# Designing a helical minibinder for Mini-ribonuclease 3

The binder covers a mostly helical surface of Mini-ribonuclease 3 from Cyanophyceae, where leucines and tyrosines lie among charged side chains, beside a loop rich in lysine and arginine. The starting design has 79 residues and lays two helices across this surface. All structures and binding effects described here come from computation, and none has been measured in a laboratory.

Target sequence, possibly one domain of the protein: MTPQTHQTNYFDSEVEFFSVVGGLHNLPPLEQISPAGLAYIGDAVYELYVRLYYLLPQKNISDYHQLVVSEVRAENQAQQLEALLPNLTESELQIVKRGRNAATKRPRRLSAKIYQQATSLETLIGYLFLRDRDRLQSLLLSLQERQSSDNS

Starting binder: MKVDEDDLYFKEKDYLKEILAFLIFNEMYIEQLKKGDYSKDELKELKKLYKIMAKYFKEEIRYYKKLLKEMRKELKKQQ

Here is the predicted structure of the unmutated complex.
Amino acid sequence: MTPQTHQTNYFDSEVEFFSVVGGLHNLPPLEQISPAGLAYIGDAVYELYVRLYYLLPQKNISDYHQLVVSEVRAENQAQQLEALLPNLTESELQIVKRGRNAATKRPRRLSAKIYQQATSLETLIGYLFLRDRDRLQSLLLSLQERQSSDNS
Amino acid sequence: MKVDEDDLYFKEKDYLKEILAFLIFNEMYIEQLKKGDYSKDELKELKKLYKIMAKYFKEEIRYYKKLLKEMRKELKKQQ
Repeated sequence: MTPQTHQTNYFDSEVEFFSVVGGLHNLPPLEQISPAGLAYIGDAVYELYVRLYYLLPQKNISDYHQLVVSEVRAENQAQQLEALLPNLTESELQIVKRGRNAATKRPRRLSAKIYQQATSLETLIGYLFLRDRDRLQSLLLSLQERQSSDNS
Repeated sequence: MKVDEDDLYFKEKDYLKEILAFLIFNEMYIEQLKKGDYSKDELKELKKLYKIMAKYFKEEIRYYKKLLKEMRKELKKQQ
């Protein structure tokens, strides 16, 4: 393998920038954060990931907003969780189960199943954000690859 | 426009989530700056990317603030 070091310096910095989030050092131990709390964190983290993914090339705000909204909506999240299930570890599956049981007040337009699955994906993302950022990045990249192939 | 209390509740949650995402992004940016070994050009590019992201977050947060204000006003009229 011949490295292309001059070409990768900028990209390596961007990947490290977006993949290393150490600013939450003062959070309580991960085991003390409720599944609902993890889902709230995961909702924000997933939104941030999607916004970063579509950041370049720069586009007008309306087009950017539509791309982000279509990716983060609960129906898409439910579909993405379902596609991830075969690749999750046993501990990750337990987190998904806890997130499913933490889903509470549900929007009227969503079925209970879709809402529970979306909440479970968010719980998993929040958990990995706090526990294993490399694993989180790997899972999020696999979702992006699947999304591209499913949008045919 | 007819406004529902549940719809308002979920839009308020979306607003708070946008604020949390922006806070996490700002903390990520500060942590990245603390790593420290950027050339002048790399720092300029990092700041440019921050400005683009922050602009998008600020527009979304401004949108939610306006939407929530209108929804609360309309809900009071319906009572």

Each variant mutates the running best, which is initially the starting binder, and is compared with it.

## 1. Lys17Glu/Glu18Ala/Glu59Arg

Q: How does the binder respond to Lys17Glu/Glu18Ala/Glu59Arg, which rearranges charges on both helices?

A: Computed binding drops sharply, and no reliable pose emerges. In the starting binder, Lys17 forms a salt bridge with target Glu47 and Glu18 with target Arg51, while Glu59 only grazes target Ile61. The mutations remove both bridging charges and would put an acid beside target Asp43 and Glu47. Repulsion is a likely cause, though no mutation is tested alone.

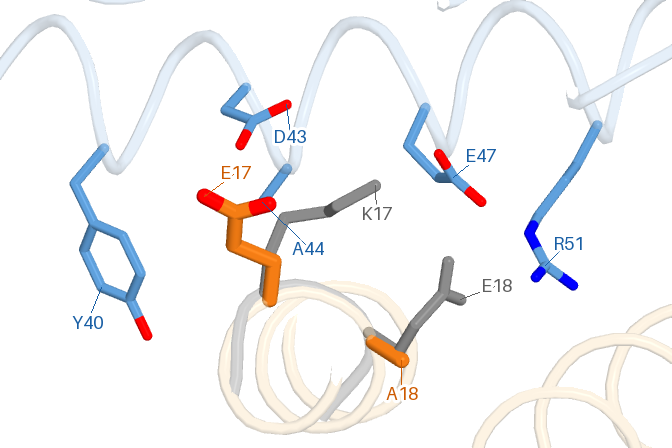
Lys17Glu/Glu18Ala laid onto the earlier pose near target Asp43, Glu47 and Arg51, with old side chains gray, new ones orange and target residues blue. Here and below, any dashes link polar atoms that lie close in one sampled model; the discussion ignores those that don't recur across predictions.

## 2. Ile24Trp/Leu46Met/Leu49Trp

Q: What happens when Ile24Trp/Leu46Met/Leu49Trp adds bulk to both helices?

A: The modelled interaction gets far weaker, with no dependable placement of the binder. Its Ile24 normally rests against target Leu48 and Phe129, and its Leu49 against target Leu56; position 46 has no lasting contact. Tryptophan may be too large for either hydrophobic site. The starting binder remains the running best.

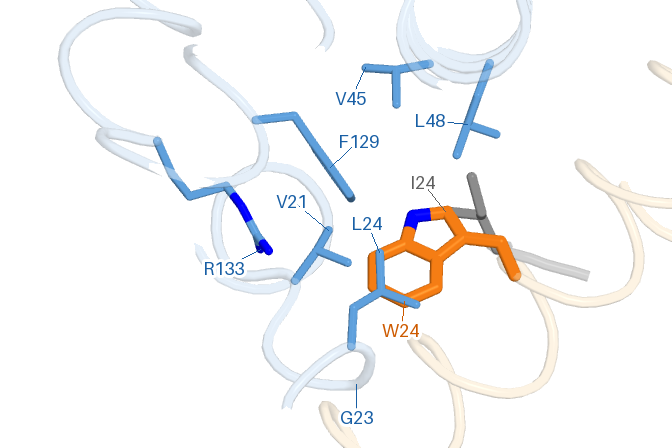
Ile24Trp laid onto the earlier pose near target Val45, Leu48 and Phe129.

## 3. Leu16Gly

Q: What does Leu16Gly do by removing a side chain from the first helix?

A: It is predicted to strengthen binding, and the variant becomes the running best. Binder Leu16 makes a backbone hydrogen bond to target Tyr40, which glycine only brushes. However, the binder shifts, and its Lys17 gains a backbone hydrogen bond to Tyr40 and a salt bridge with target Asp43. Glycine usually destabilizes helices, but here the freed space may let its neighbor settle against the target.

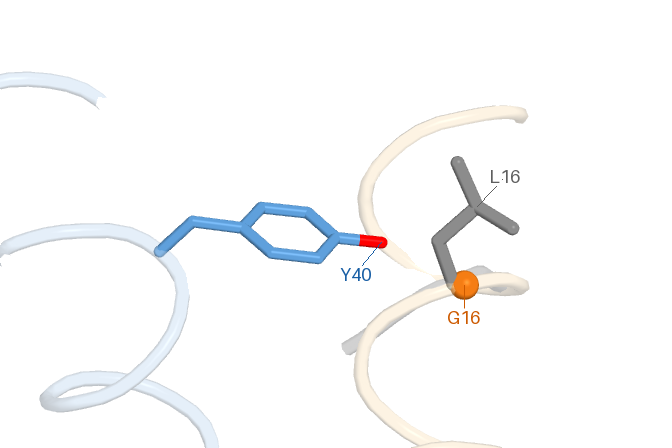
Leu16Gly beside target Tyr40, with the old binder laid onto the new pose.

## 4. Glu27Tyr

Q: How does Glu27Tyr, an acid replaced by an aromatic ring, affect the design?

A: Predicted binding is greatly reduced. Binder Glu27 has no persistent target contact at this stage, whereas the tyrosine leans on target Leu24 and the pose moves. The contacts do not explain the loss, but they show that an added hydrophobic contact can accompany a poorer prediction.

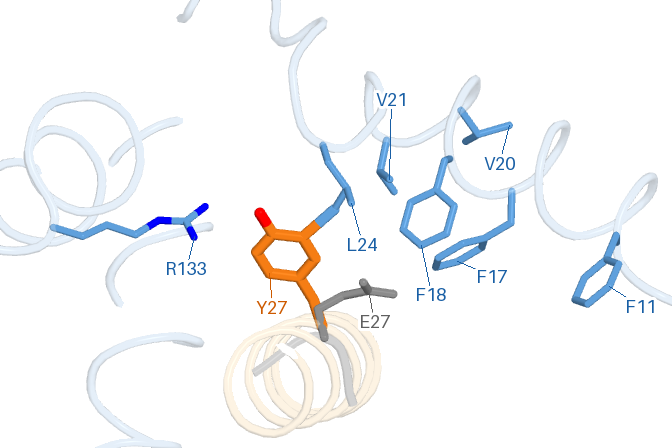
Glu27Tyr near target Phe18, Val21 and Leu24.

## 5. Leu49Tyr

Q: What follows from Leu49Tyr in the second helix?

A: The variant is predicted to bind much worse, and its pose is uncertain. In the running best, binder Leu49 sits against target Leu55. This lone mutation suggests that a long, rigid ring with a polar tip fits that spot poorly, consistent with the tryptophan in variant 2.

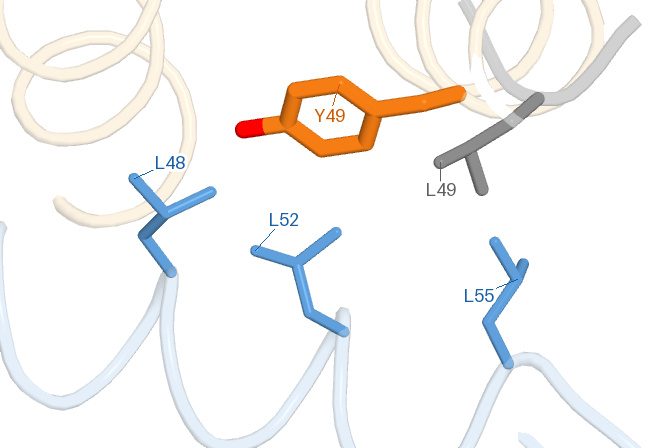
Leu49Tyr laid onto the earlier pose near target Leu48, Leu52 and Leu55.

## 6. Glu18Gln/Phe57Gln

Q: What comes of placing a glutamine in each helix with Glu18Gln/Phe57Gln?

A: Predicted binding is essentially unchanged, so the running best stays. Binder position 18 gives up its salt bridge with target Arg51, but exchanges an unfavorable closeness to target Glu47 for a hydrogen bond. Position 57 loses its packing against target Leu48 and Arg51. As the pose shifts, binder Glu60 pairs with Arg51, so gains and losses may cancel.

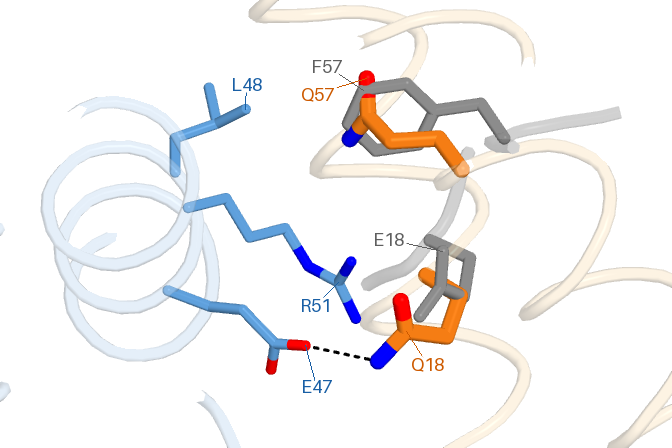
Glu18Gln/Phe57Gln with target Glu47, Leu48 and Arg51.

## 7. Glu12Val/Ala21Ile/Leu49Val

Q: How do the branched side chains of Glu12Val/Ala21Ile/Leu49Val fare?

A: Computed binding goes up, and all three mutations are carried forward. Where binder Ala21 reaches only target Ala44, isoleucine also meets Glu47, Leu48 and Arg51. Binder Val49 keeps the contact with target Leu55, and position 12 still has no stable contact. In the adjusted pose, binder Lys13 gains a backbone hydrogen bond to target Tyr40. Fuller packing at position 21 is a plausible reason, but it is not isolated.

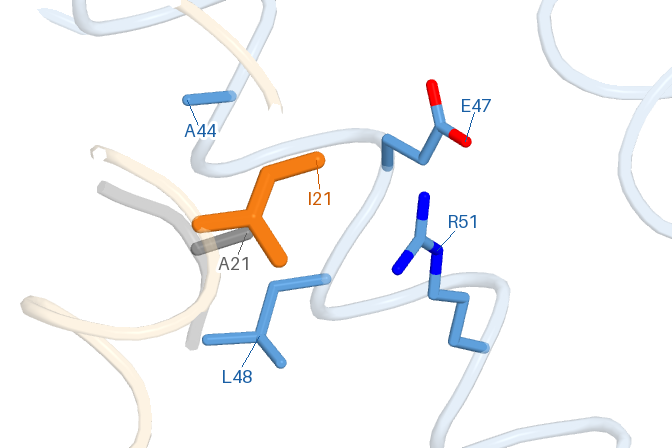
Ala21Ile with target Ala44, Glu47, Leu48 and Arg51.

## 8. Glu27Val/Glu31Arg/Lys47Met

Q: What is the effect of replacing three charged residues through Glu27Val/Glu31Arg/Lys47Met?

A: The modelled interaction weakens greatly, and no convincing complex forms. Binder Glu27 by now rests on target Leu24, while positions 31 and 47 make no regular contact. Arginine at 31 might be repelled by target Arg133, but the contacts leave the cause open.

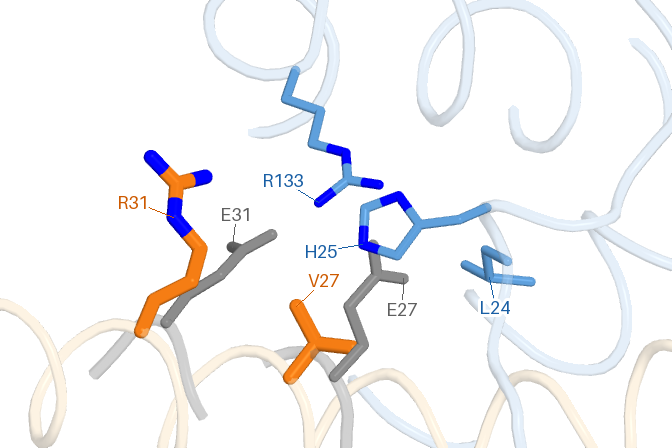
Glu27Val/Glu31Arg laid onto the earlier pose near target Leu24, His25 and Arg133.

## 9. Tyr9Ile/Tyr56Ala

Q: What happens when Tyr9Ile/Tyr56Ala removes a ring from each helix?

A: Computed binding goes down steeply. Binder Tyr9 lies along target Lys105, and Tyr56 against target Ile61 and Tyr64; neither replacement holds a contact. The binder moves, its Asp6 loses a salt bridge with Lys105, and its Phe10 leaves Lys105 and Pro107. The rings probably secure separate parts of the interface, though their shares are unknown.

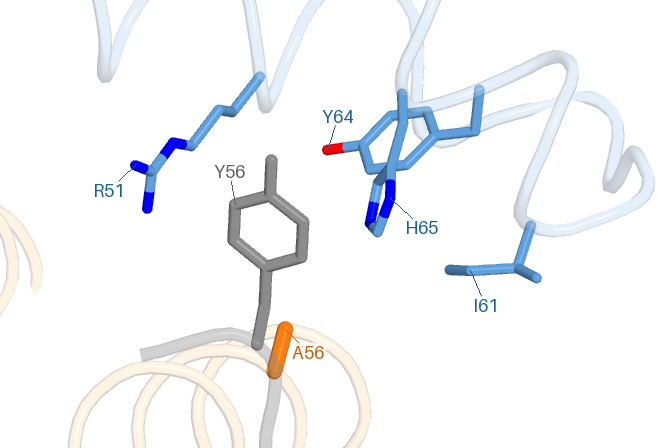
Tyr56Ala near target Arg51, Ile61, Tyr64 and His65.

## 10. Phe25Tyr/Glu31Lys/Tyr56Trp

Q: How does Phe25Tyr/Glu31Lys/Tyr56Trp, with two enlarged rings and a reversed charge, compare?

A: It is predicted to weaken binding. Binder position 25 keeps target Leu48 but loses Leu52, and the new Lys31 sits near the like-charged target Arg133. Binder Trp56 leaves target Ile61 and spreads over Arg51, Tyr64, His65 and Val68 in a shifted pose. Any benefit from that broader contact may be outweighed by the other changes.

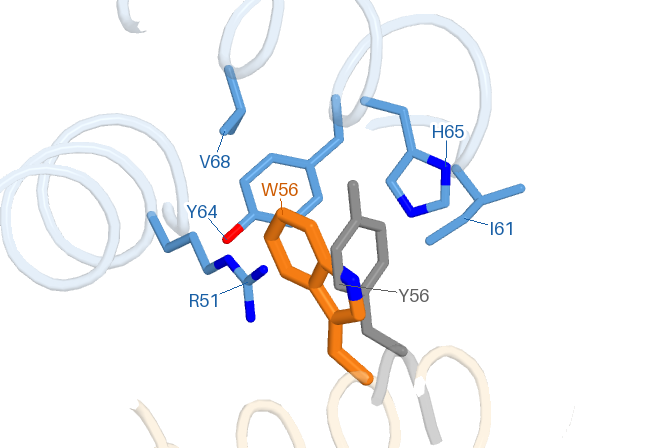
Tyr56Trp with target Arg51, Ile61, Tyr64, His65 and Val68.

## 11. Glu18Gln/Phe25Ala

Q: Where does Glu18Gln/Phe25Ala, both in the first helix, leave the design?

A: Predicted binding falls a long way. Binder Gln18 replaces the salt bridge to target Arg51 with hydrogen bonds to Glu47 and Arg51, while Ala25 cannot reach target Leu52. The pose shifts, and binder Lys17, Leu20 and Ile21 lose some packing. Since variant 6 tolerates Gln18, the missing ring is the likelier cause, although the backgrounds differ.

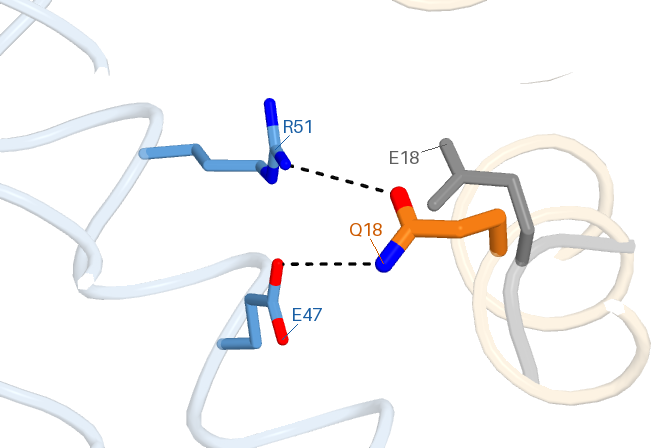
Glu18Gln with target Glu47 and Arg51.

## 12. Lys17His/Leu20Ala

Q: What does shortening two neighboring side chains with Lys17His/Leu20Ala do?

A: The modelled interaction gets weaker. Binder His17 makes a hydrogen bond to target Glu47, but the salt bridges with Asp43 and Glu47 disappear. Binder Ala20 keeps target Tyr40 while losing Ile41 and Ala44, and binder Lys13 lets go of Tyr40 as the pose changes. Histidine, usually neutral, probably complements these acids less well than lysine, and the lost packing may also matter.

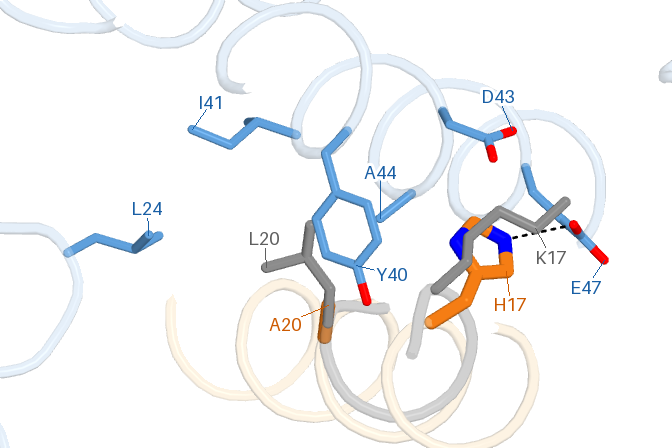
Lys17His/Leu20Ala with target Tyr40, Ile41, Asp43, Ala44 and Glu47.

## 13. Val49Pro

Q: How does the second helix respond to Val49Pro?

A: Computed binding is far lower, and the binder finds no trustworthy pose. Its Val49 normally touches target Leu55. Proline is similar in size but lacks the backbone amide hydrogen that a helix uses, so it probably distorts the helix at this contact.

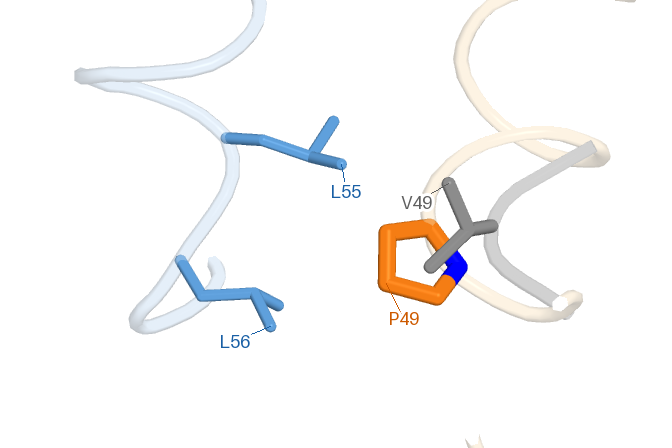
Val49Pro laid onto the earlier pose near target Leu55 and Leu56.

## 14. Lys17Tyr/Phe25Tyr/Glu31Asp

Q: What results from Lys17Tyr/Phe25Tyr/Glu31Asp along the first helix?

A: These mutations are predicted to weaken binding severely, leaving the pose unresolved. Tyrosine cannot reproduce the salt bridges from binder Lys17 to target Asp43 and Glu47. Position 25 gains a hydroxyl beside target Leu48 and Leu52, while position 31 has no steady contact to lose. The missing positive charge is a reasonable suspect, but not the only one.

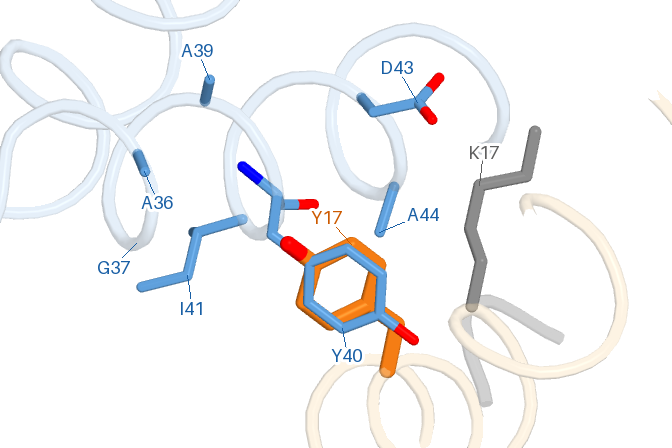
Lys17Tyr laid onto the earlier pose near target Tyr40, Asp43 and Ala44.

## 15. Lys17His/Tyr29Lys/Tyr56Trp

Q: What if two earlier mutations return in Lys17His/Tyr29Lys/Tyr56Trp?

A: The design is predicted to bind far worse, without a credible pose. Binder Tyr29 makes no lasting contact, but the other mutations alter the lysine at the target's acidic patch and the ring against target Ile61 and Tyr64. His17 and Trp56 each appear in an earlier variant with reduced predicted binding, so their costs may add up.

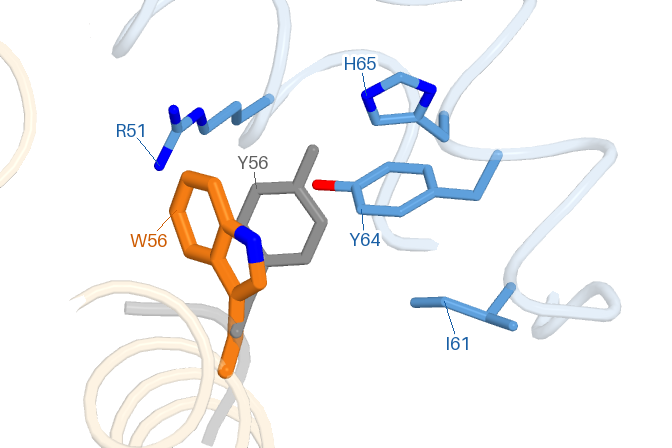
Tyr56Trp laid onto the earlier pose near target Arg51, Ile61, Tyr64 and His65.

## 16. Phe25Ala/Ile30Leu

Q: How does Phe25Ala/Ile30Leu perform, with Glu18 left in place?

A: Predicted binding is reduced. Binder Ala25 again retains target Leu48 and loses Leu52, while neither residue at position 30 holds a target contact. Together with variant 11, this suggests that the phenylalanine matters because it spans both leucines.

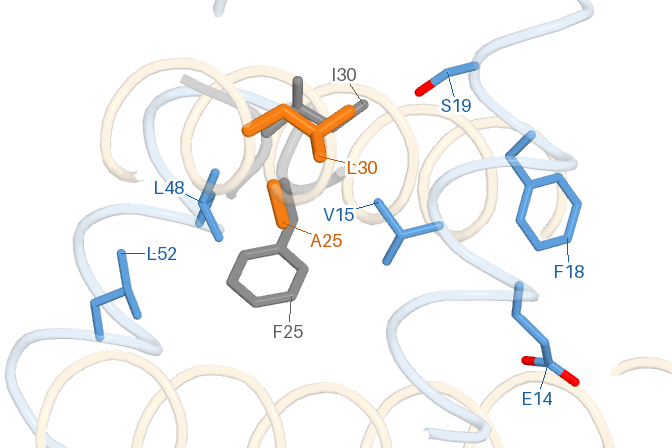
Phe25Ala/Ile30Leu with target Phe18, Leu48 and Leu52.

## 17. Gly16Phe/Tyr29Gln/Tyr56Gln

Q: What does Gly16Phe/Tyr29Gln/Tyr56Gln do by adding one ring and removing two?

A: The modelled interaction becomes much weaker, and the binder's placement is doubtful. Phenylalanine would refill the space beside target Tyr40 opened in variant 3, and glutamine at 56 offers no ring to target Ile61 and Tyr64. Either could be responsible; binder position 29 has no established contact.

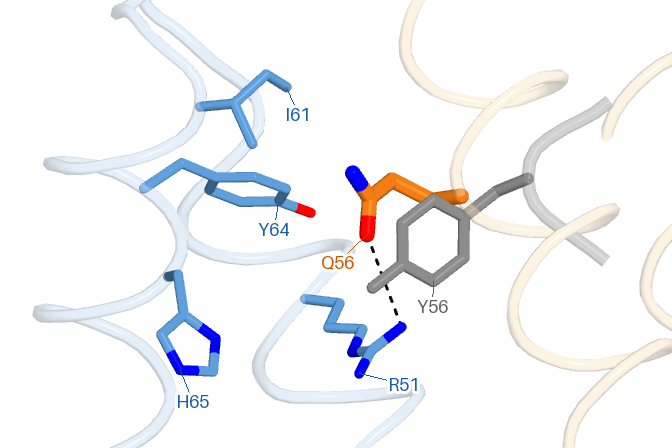
Tyr56Gln laid onto the earlier pose near target Arg51, Ile61, Tyr64 and His65.

## 18. Tyr29Met/Ile52Leu

Q: What is the effect of Tyr29Met/Ile52Leu, one mutation in each helix?

A: Computed binding goes up, making this the running best. Binder Leu52 keeps the isoleucine's contact with target Leu55 and also reaches Gln58, while Met29 makes no steady contact. Binder Lys48 and Met53 gain packing on target Leu56 and Arg51 respectively, although some first-helix contacts fade. Leucine's shape and helix preference may help, but the mutations are not separated.

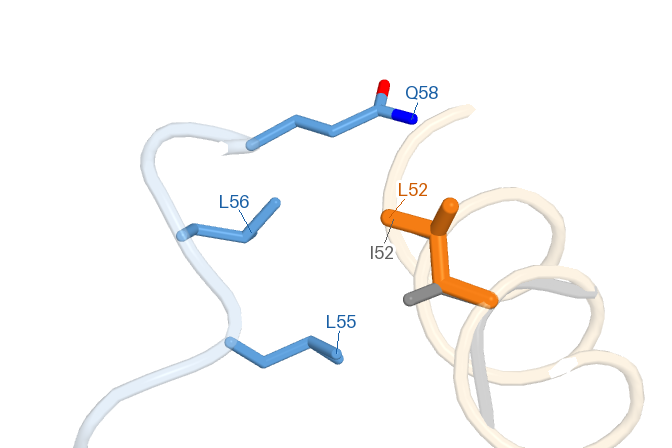
Ile52Leu near target Leu55, Leu56 and Gln58, with the old binder laid onto the new pose.

## The resulting design

Variant 18 is the best overall and carries Glu12Val/Leu16Gly/Ala21Ile/Tyr29Met/Leu49Val/Ile52Leu. It is predicted to bind far better than the starting binder, with a confidently modelled interface.

Final binder: MKVDEDDLYFKVKDYGKEILIFLIFNEMMIEQLKKGDYSKDELKELKKVYKLMAKYFKEEIRYYKKLLKEMRKELKKQQ

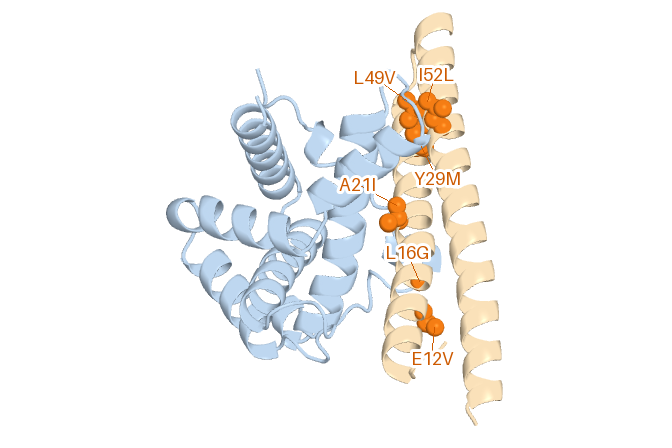
The whole final complex, with the target pale blue, the binder pale orange and side chains that differ from the start as orange spheres.

## What this target wants from a binder

In the first helix, the predictions favor lysine at binder position 17, facing target Asp43 and Glu47, with glycine at 16 beside target Tyr40. They favor hydrophobic side chains at Leu20, Ile21, Ile24 and Phe25, covering target Tyr40, Ala44, Leu48, Leu52 and Phe129. Binder Glu18 pairs with target Arg51, though glutamine is tolerated in one combination. Near the binder's N-terminus, Asp4 and Asp6 supply negative charge and Tyr9 and Phe10 supply rings for the target's basic loop, Lys105 to Arg108.

In the second helix, the preferred design surrounds target Leu55 with Val49, Leu52 and Met53, and sets Tyr56 against target Ile61, Tyr64 and His65.

Single mutations argue against tyrosine at binder position 27 or 49 and proline at 49. Combined mutations argue, less directly, against replacing Lys17, Phe25 or Tyr56, shrinking Leu20, adding bulk at 16 or 24, and placing a positive charge at 31 near target Arg133.